Mutational analysis of an antibody Fv designed against a GntR family regulator

The site on this target, a GntR family transcriptional regulator from Microbacteriaceae, posed a mixed chemical problem. An N-terminal strand offered backbone groups for hydrogen bonding, while a short helix and its neighboring loops presented nonpolar side chains among polar and charged ones. All structures and binding outcomes described here were computed, and none was measured.

Target sequence: MLIRLDYASSIGLAEQIAGAVRQSIRDGVLSAGEGLPAARALASVLGVNVHTVFRAYSLLRVAGVVEVRQGRGARVLPPPEELPKDVVDAIEALVRGAASRGVVRQQLIRYLEEMS

Starting Fv: VH: EVQLVESGGGLVQPGGSLRLSCAASGFTFSIGAMHWVRQAPGKGLEWVASINLGDGSTSYADSVKGRFTISADTSKNTAYLQMNSLRAEDTAVYYCARLSFSDYDGRGTVSAGGFGYWGQGTLVTVSS VL: DIQMTQSPSSLSASVGDRVTITCRASQSISYWLAWYQQKPGKAPKLLIYSATSLESGVPSRFSGSRSGTDFTLTISSLQPEDFATYYCQQLFGDPFTFGQGTKVEIK

Structure prediction before any mutation:
Amino acid sequence: MLIRLDYASSIGLAEQIAGAVRQSIRDGVLSAGEGLPAARALASVLGVNVHTVFRAYSLLRVAGVVEVRQGRGARVLPPPEELPKDVVDAIEALVRGAASRGVVRQQLIRYLEEMS
Amino acid sequence: EVQLVESGGGLVQPGGSLRLSCAASGFTFSIGAMHWVRQAPGKGLEWVASINLGDGSTSYADSVKGRFTISADTSKNTAYLQMNSLRAEDTAVYYCARLSFSDYDGRGTVSAGGFGYWGQGTLVTVSS
Amino acid sequence: DIQMTQSPSSLSASVGDRVTITCRASQSISYWLAWYQQKPGKAPKLLIYSATSLESGVPSRFSGSRSGTDFTLTISSLQPEDFATYYCQQLFGDPFTFGQGTKVEIK
Repeated sequence: MLIRLDYASSIGLAEQIAGAVRQSIRDGVLSAGEGLPAARALASVLGVNVHTVFRAYSLLRVAGVVEVRQGRGARVLPPPEELPKDVVDAIEALVRGAASRGVVRQQLIRYLEEMS
Repeated sequence: EVQLVESGGGLVQPGGSLRLSCAASGFTFSIGAMHWVRQAPGKGLEWVASINLGDGSTSYADSVKGRFTISADTSKNTAYLQMNSLRAEDTAVYYCARLSFSDYDGRGTVSAGGFGYWGQGTLVTVSS
Repeated sequence: DIQMTQSPSSLSASVGDRVTITCRASQSISYWLAWYQQKPGKAPKLLIYSATSLESGVPSRFSGSRSGTDFTLTISSLQPEDFATYYCQQLFGDPFTFGQGTKVEIK
């Protein structure tokens, strides 16, 4: 897992750490059930304030990406229950078709909201 | 360019004290962490201590806890290792090290996963 | 503490050979592992970070891999300049322990 922190970015360090974790999960580098270091250990390696790492782990916990256990660090959760495969495939096809016709995602979201 | 230069090594009697310095240049010293790693003659590498420059917290190997103190002076771009109550088994080359950086010119980019920058080392000999 | 058991302690190989060095962690450390090369009288040099990522300027004959708690450094075609001692280090939790080292000698 690679964590690159850009101190010149307008994106806060906690958000960058959380983003690096999410990217590692998407890339298959970090799998469900695997642990992240204890916040103090990660802060020590990165040289960031430990509260920055606590905030990053809290962002991930609130988003359902990890569980956090006091004194044990964070553990990657299984992905949430997904929609049926045929529904997911239909959504992906819709997004691709919309993109090819210049329809932005906000238009799709608004349309779906109005269908109810 | 990132440069780390250790100094302060030498010959000392058991029970004595030494202070090592690690002068840093070519990066923003107030970010990241500094580490001390030692190597006894003919032996492997041993992590000794770390200082988190972001919040000043420290950590130590059990073998040196209570005897060694890591510190830093950001105004001098220098990390220190104060070594007290020295023992023969503390005889080693002492290196300072830190994580790899990809860019220092207005951006402190740190890659977690390995010490990319090392000094040349300074020898500490504890002998009567 | 996380122990890193490195093997073999030494090996001899010929130029052009494929060389592998193994490091086993006493617990899961995910990808928080580095590989270093050290030549006599010199500081260690980082080869591989995050278990599998090649450090800038390191020849592509070096590679790292992970299987659970077993980590492997591979030199695909050994060169004369690869005579050195190799160390692994875990960065998952303090103390940030090293393996015992593997001395590579060229026949």

Antibody residues carry the prefix H: (heavy chain) or L: (light chain), and target residues have none. Numbering is sequential along each chain and follows no antibody convention. Each mutant was made from, and compared with, the best design so far, called the template. In the starting model, CDR-H3 paired with the target strand at Ile3, Leu5 and Tyr7, CDR-H2 met the end of the helix, and the light chain covered the N-terminus and the loop around Pro37.

The first mutant combined H:L99M and L:Y31R. H:Leu99 had rested against Val45 of the helix, and L:Tyr31, in CDR-L1, against Val29. The mutant ranked lower than the template. Both replacements kept these contacts, and the arginine added a hydrogen bond to the Val29 backbone, so the contacts did not explain the loss or assign it to either mutation.

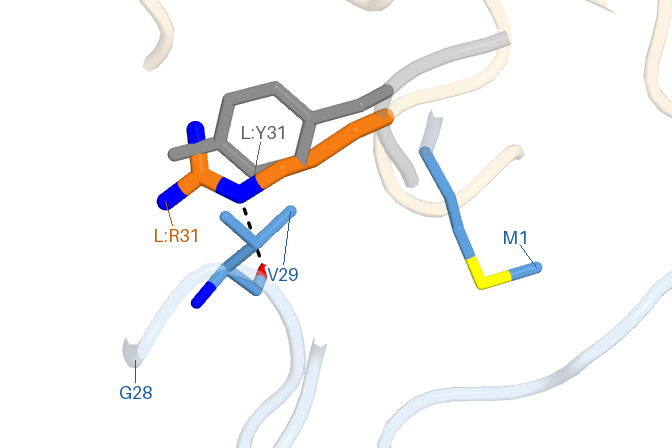
L:Y31R beside Met1, Gly28 and Val29, with the old side chain gray, the new one orange and target residues blue, as in all close-ups. The close-ups each come from a single predicted structure, whose polar contacts are dashed; the text follows the consensus of the predictions, so the two can differ.

H:L99D changed only the leucine that touched Val45 from the base of CDR-H3. It was predicted to be harmful. Aspartate still reached Val45, but probably paid for shedding water beside a nonpolar side chain that could not compensate its charge.

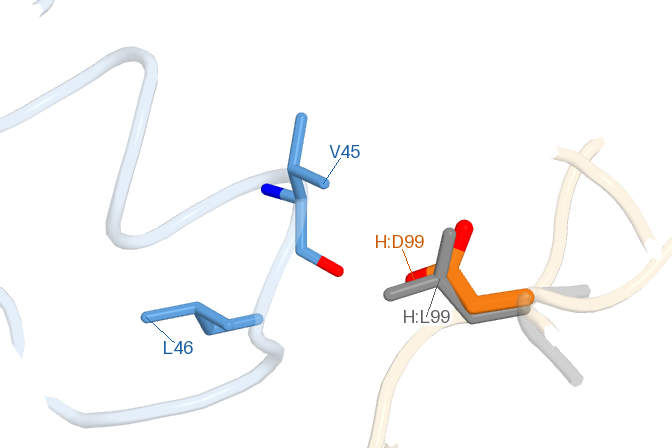
H:L99D with target Val45 and Leu46.

H:V110T was paired with L:W32Y. H:Val110 had shared a backbone hydrogen bond with Leu5, while L:Trp32 of CDR-L1 lay among Met1, Ile3, Pro37 and Leu42. Predicted binding was weaker. Threonine kept the backbone bond and touched Leu5 and Tyr7, and H:Thr109 gained contact with Asp6, while the tyrosine met Leu2 and Pro37. With contacts both gained and lost, the cause remained unclear.

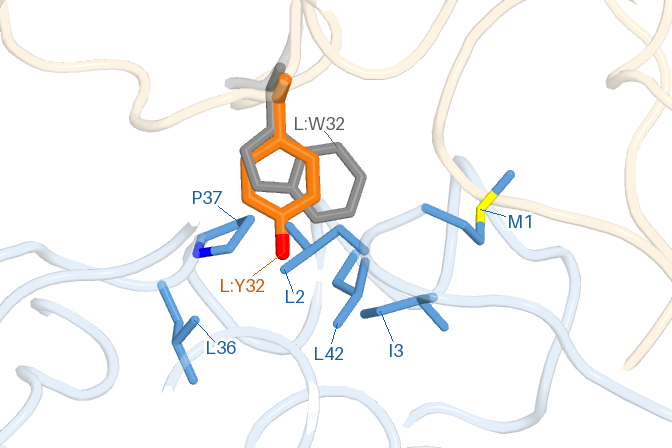
L:W32Y among target Met1, Leu2, Ile3, Leu36, Pro37 and Leu42.

H:S111I enlarged a CDR-H3 serine that had only grazed Leu2, Ile3 and Arg4. The mutation was predicted to be harmless but offered no clear gain, and it was not kept. Isoleucine lay against Leu2 and Arg4, which suggested that extra nonpolar contact on this face of the strand was worth little.

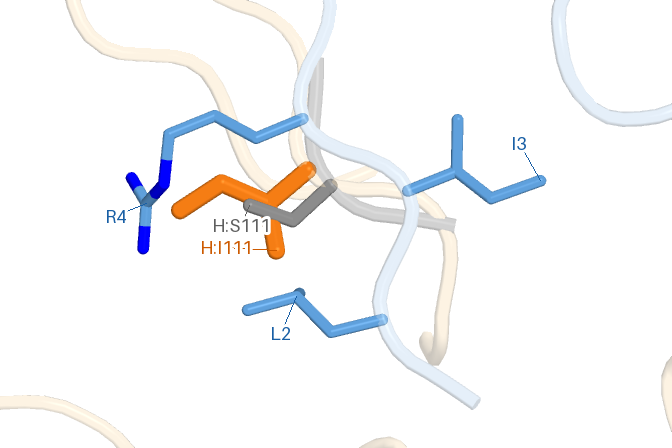
H:S111I alongside target Leu2, Ile3 and Arg4.

L:D94N removed the charge from a CDR-L3 residue in marginal contact with Ala41. The ranking was essentially unchanged, and the template stayed. Asparagine only skimmed Ala41 and Ser44, consistent with a peripheral position where charge mattered little.

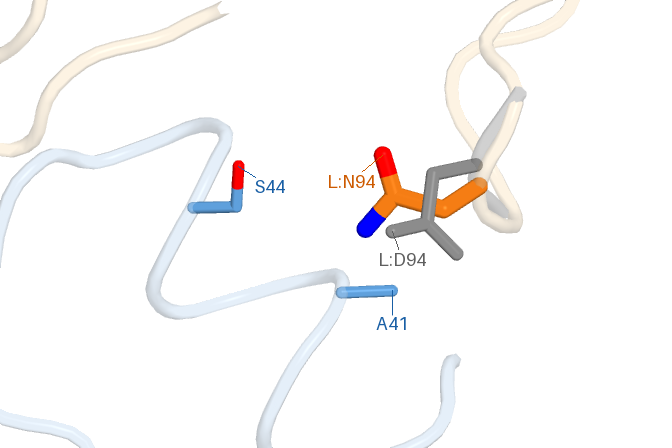
L:D94N near target Ala41 and Ser44.

H:T109W and L:Y49W introduced two tryptophans. H:Thr109 of CDR-H3 had lightly touched Arg4, Leu5 and Asp6, and the framework residue L:Tyr49 had contacted Leu2. The result was a predicted loss. H:Trp109 settled against Arg4 and Asp6, L:Trp49 retained Leu2, and H:Leu99 now reached Leu46. The bulky rings may have been awkward to accommodate, although the contacts showed no such defect.

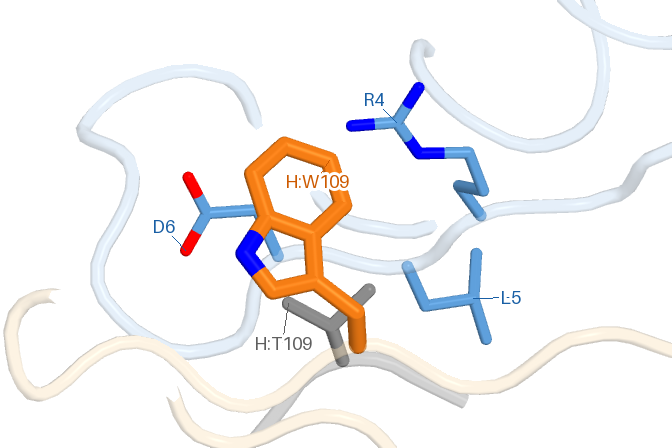
H:T109W beside target Arg4, Leu5 and Asp6.

The next mutant carried H:D55S and H:R107L. H:Asp55 of CDR-H2 had touched Asn49 and hydrogen-bonded to the Val50 backbone, and H:Arg107 of CDR-H3 had formed a salt bridge with Asp6 and touched Ala8. It ranked far lower, and its complex could not be modelled reliably. Leucine cannot form a salt bridge and serine has less reach than aspartate, so either mutation could have removed a polar anchor.

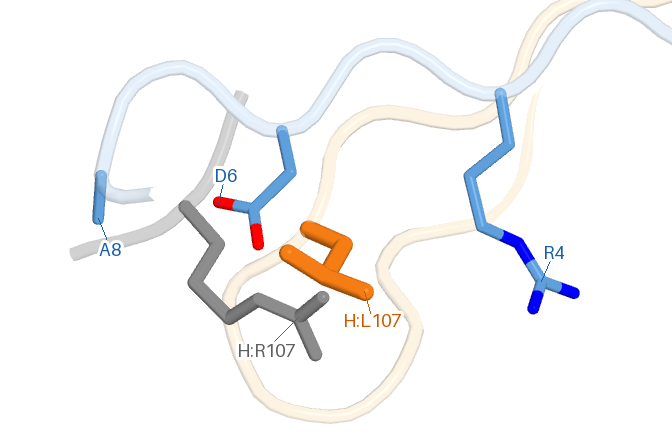
H:R107L with target Arg4, Asp6 and Ala8.

L:Y49F and L:F92L altered the tyrosine beside Leu2 and a CDR-L3 phenylalanine that lay across Gly35, Leu36 and Pro37. Predicted binding was much weaker, and the placement of the Fv was too uncertain to assign contacts. Loss of the flat ring against the loop was a plausible cause, but this mutant could not separate it from loss of the tyrosine hydroxyl.

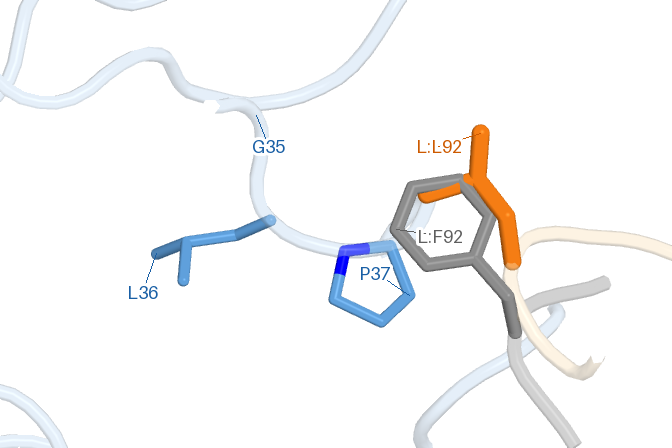
L:F92L at target Gly35, Leu36 and Pro37.

H:G108I added a side chain to the CDR-H3 glycine whose backbone paired with that of Tyr7. It was predicted to be advantageous, and the mutant became the template. Isoleucine made the same hydrogen bond and no new contact, so the interface offered no direct explanation. Because β-branched residues favor extended conformations, it may have steadied the loop in the shape needed for strand pairing.

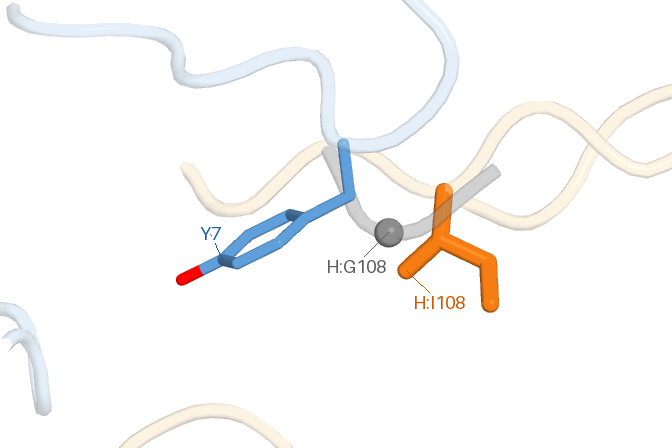
H:G108I next to target Tyr7.

On this template, L:W32V shrank the tryptophan that contacted Met1, Ile3, Pro37 and Leu42. The mutation was predicted to be tolerated, with about the same rank, and was not retained. Valine only brushed Met1 and Pro37, but H:Val110 gained contact with Tyr7 and L:Tyr49 hydrogen-bonded to Arg4, possibly in compensation. The tryptophan thus appeared dispensable here, which cautioned against blaming the earlier H:V110T and L:W32Y result on its removal alone.

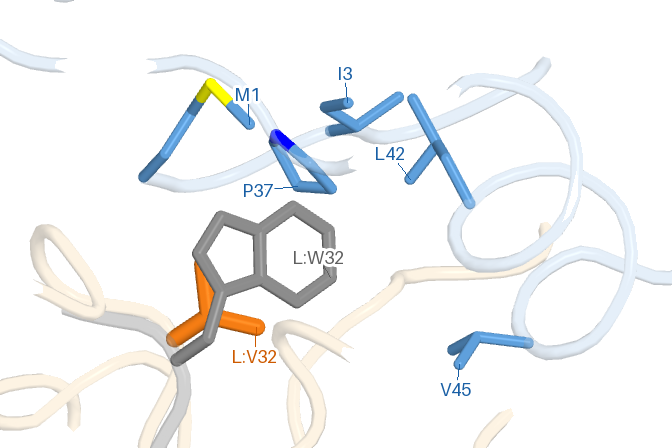
L:W32V among target Met1, Ile3, Pro37, Leu42 and Val45.

H:N52D replaced a CDR-H2 asparagine that touched Gly47 and hydrogen-bonded to the backbones of Ala43 and Val48. A large predicted loss followed. Aspartate kept only the Gly47 contact, and H:Asp55 lost its hold on Asn49 and Val50. A carboxylate cannot donate hydrogen bonds, and it was probably repelled by backbone carbonyls at the helix end and perhaps by H:Asp55.

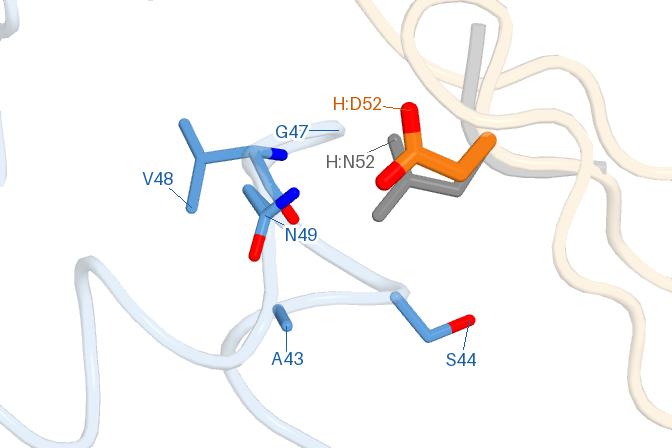
H:N52D with target Ala43, Ser44, Gly47, Val48 and Asn49.

H:S111L was combined with L:Y31S. In the current template, H:Ser111 hydrogen-bonded to Arg4 and L:Tyr31 leaned on Val29. Predicted binding hardly changed, and neither mutation was adopted. Leucine traded the hydrogen bond for packing against Arg4, and L:Ser31 made only glancing contact with Met1 and Val29. Both positions seemed permissive, unless opposing effects had cancelled.

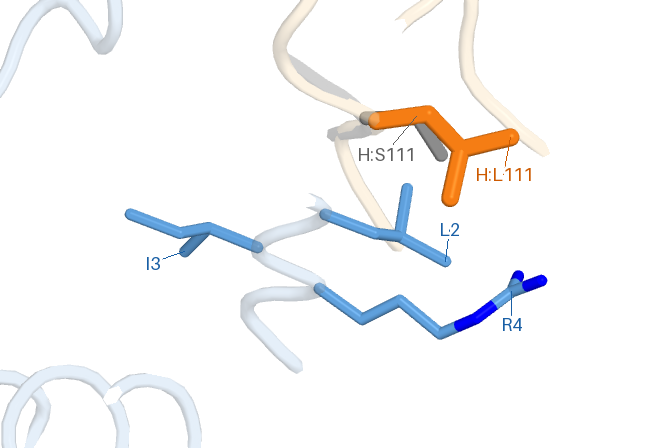
H:S111L alongside target Leu2, Ile3 and Arg4.

H:N52V and H:S111Q replaced the asparagine bonded to the Ala43 and Val48 backbones and the serine bonded to Arg4. The mutant ranked higher, and both mutations joined H:G108I in the template. Valine fitted against Gly47 and Val48, and glutamine preserved a hydrogen bond to Arg4. H:Asp55 exchanged its earlier contacts for a hydrogen bond to Asn49, H:Ser59 bonded to Ser44, and H:Val110 touched Tyr7. Neither mutation could be credited alone. However, the asparagine's hydrogen bonds were evidently replaceable, which pointed to charge as the likely problem with H:N52D.

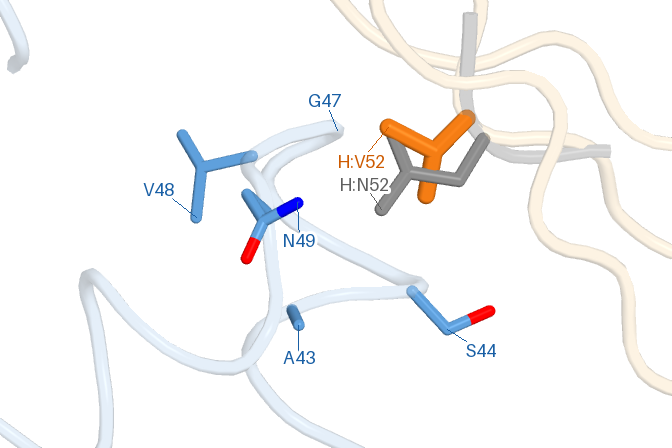
H:N52V with target Ala43, Ser44, Gly47, Val48 and Asn49.

L:F92I changed only the phenylalanine spanning Gly35, Leu36 and Pro37. It was predicted to be severely damaging. Isoleucine reached Pro37 alone, and the bond from H:Ser59 to Ser44 disappeared, although H:Gln111 gained contact with Leu2. A branched aliphatic side chain apparently could not cover this loop as the ring did, in line with the mutant containing L:F92L.

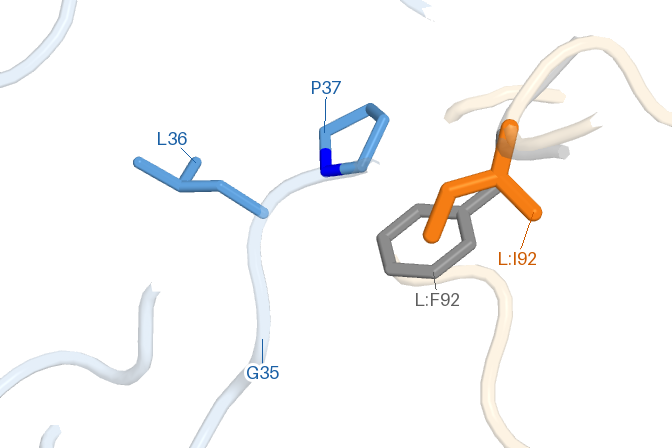
L:F92I at target Gly35, Leu36 and Pro37.

H:V52N and H:I108G restored two starting residues, removing the valine against Gly47 and Val48 and the isoleucine paired with Tyr7. This mutant ranked lower. H:Asn52 and H:Asp55 returned to their original contacts and H:Gly54 formed a backbone hydrogen bond with Gly47, but H:Gly108 only grazed Leu5 and Tyr7, and H:Thr109 lost its packing against Leu5 and Asp6. The looser strand pairing fitted the proposed steadying role of isoleucine, although the two reversions were not separated.

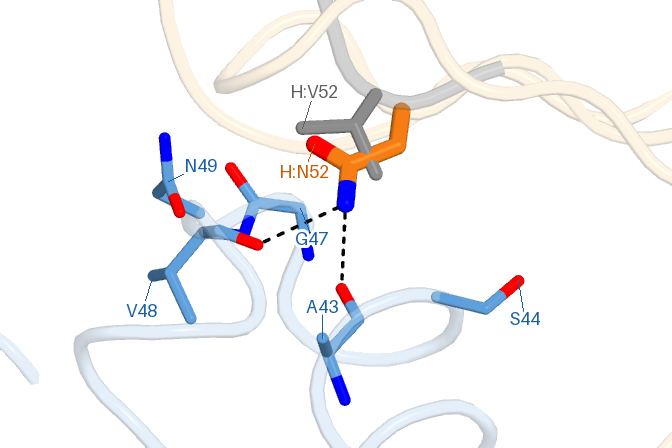
H:V52N with target Ala43, Ser44, Gly47, Val48 and Asn49.

H:A112S was made together with L:S30P. H:Ala112 of CDR-H3 had touched Ile3 and paired with its backbone, while L:Ser30 of CDR-L1 had been just within reach of Val29, Leu30, Glu34 and Gly35. The pair gave a predicted gain and was carried forward. Serine kept the alanine's contacts and added a hydrogen bond to the Ile3 backbone, proline rested against Leu30 and Glu34, and H:Gln111 reached Leu2. Reinforced strand pairing, a stiffer and closer-fitting CDR-L1, or both could have been responsible.

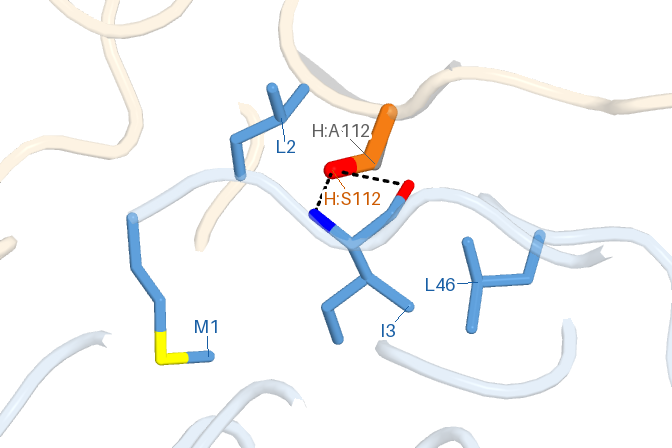
H:A112S beside target Met1, Leu2, Ile3 and Leu46.

This mutant was the best design overall. It carried H:N52V, H:G108I, H:S111Q, H:A112S and L:S30P, ranked far higher than the starting Fv, and had a confidently predicted interface.

Final Fv: VH: EVQLVESGGGLVQPGGSLRLSCAASGFTFSIGAMHWVRQAPGKGLEWVASIVLGDGSTSYADSVKGRFTISADTSKNTAYLQMNSLRAEDTAVYYCARLSFSDYDGRITVQSGGFGYWGQGTLVTVSS VL: DIQMTQSPSSLSASVGDRVTITCRASQSIPYWLAWYQQKPGKAPKLLIYSATSLESGVPSRFSGSRSGTDFTLTISSLQPEDFATYYCQQLFGDPFTFGQGTKVEIK

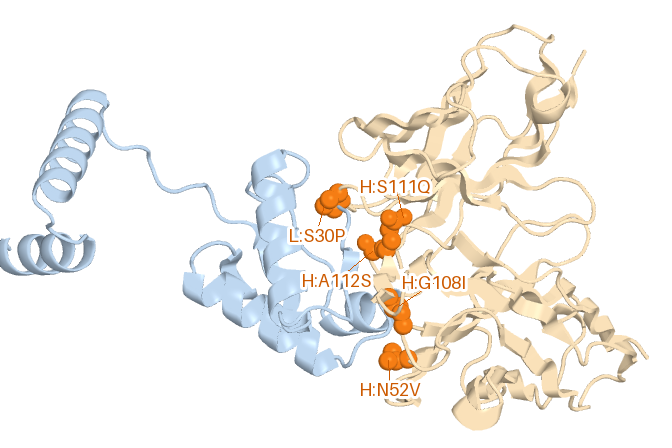
The whole final complex, with the target pale blue, the Fv pale orange and side chains that differ from the start as orange spheres.

Taken together, the predictions favored a binder that paired with the target's N-terminal strand through the backbones of H:108, H:110 and H:112 and covered the Gly35 to Pro37 loop from L:92. Single mutations supported isoleucine over glycine at H:108 and an aromatic ring over a branched aliphatic side chain at L:92. Paired mutations gave less direct support to valine at H:52, glutamine facing Arg4 at H:111, a small hydrogen-bond donor at H:112 and proline at L:30, and to keeping H:Arg107 opposite Asp6 and H:Asp55 beside Asn49. There was some latitude at L:32, L:94 and H:111, and added contact alone did not ensure stronger predicted binding. The changes to avoid, according to the models, were negative charge at H:52 by the helix end or at H:99 against Val45, tryptophans at H:109 and L:49 together, and loss of the ring at L:92.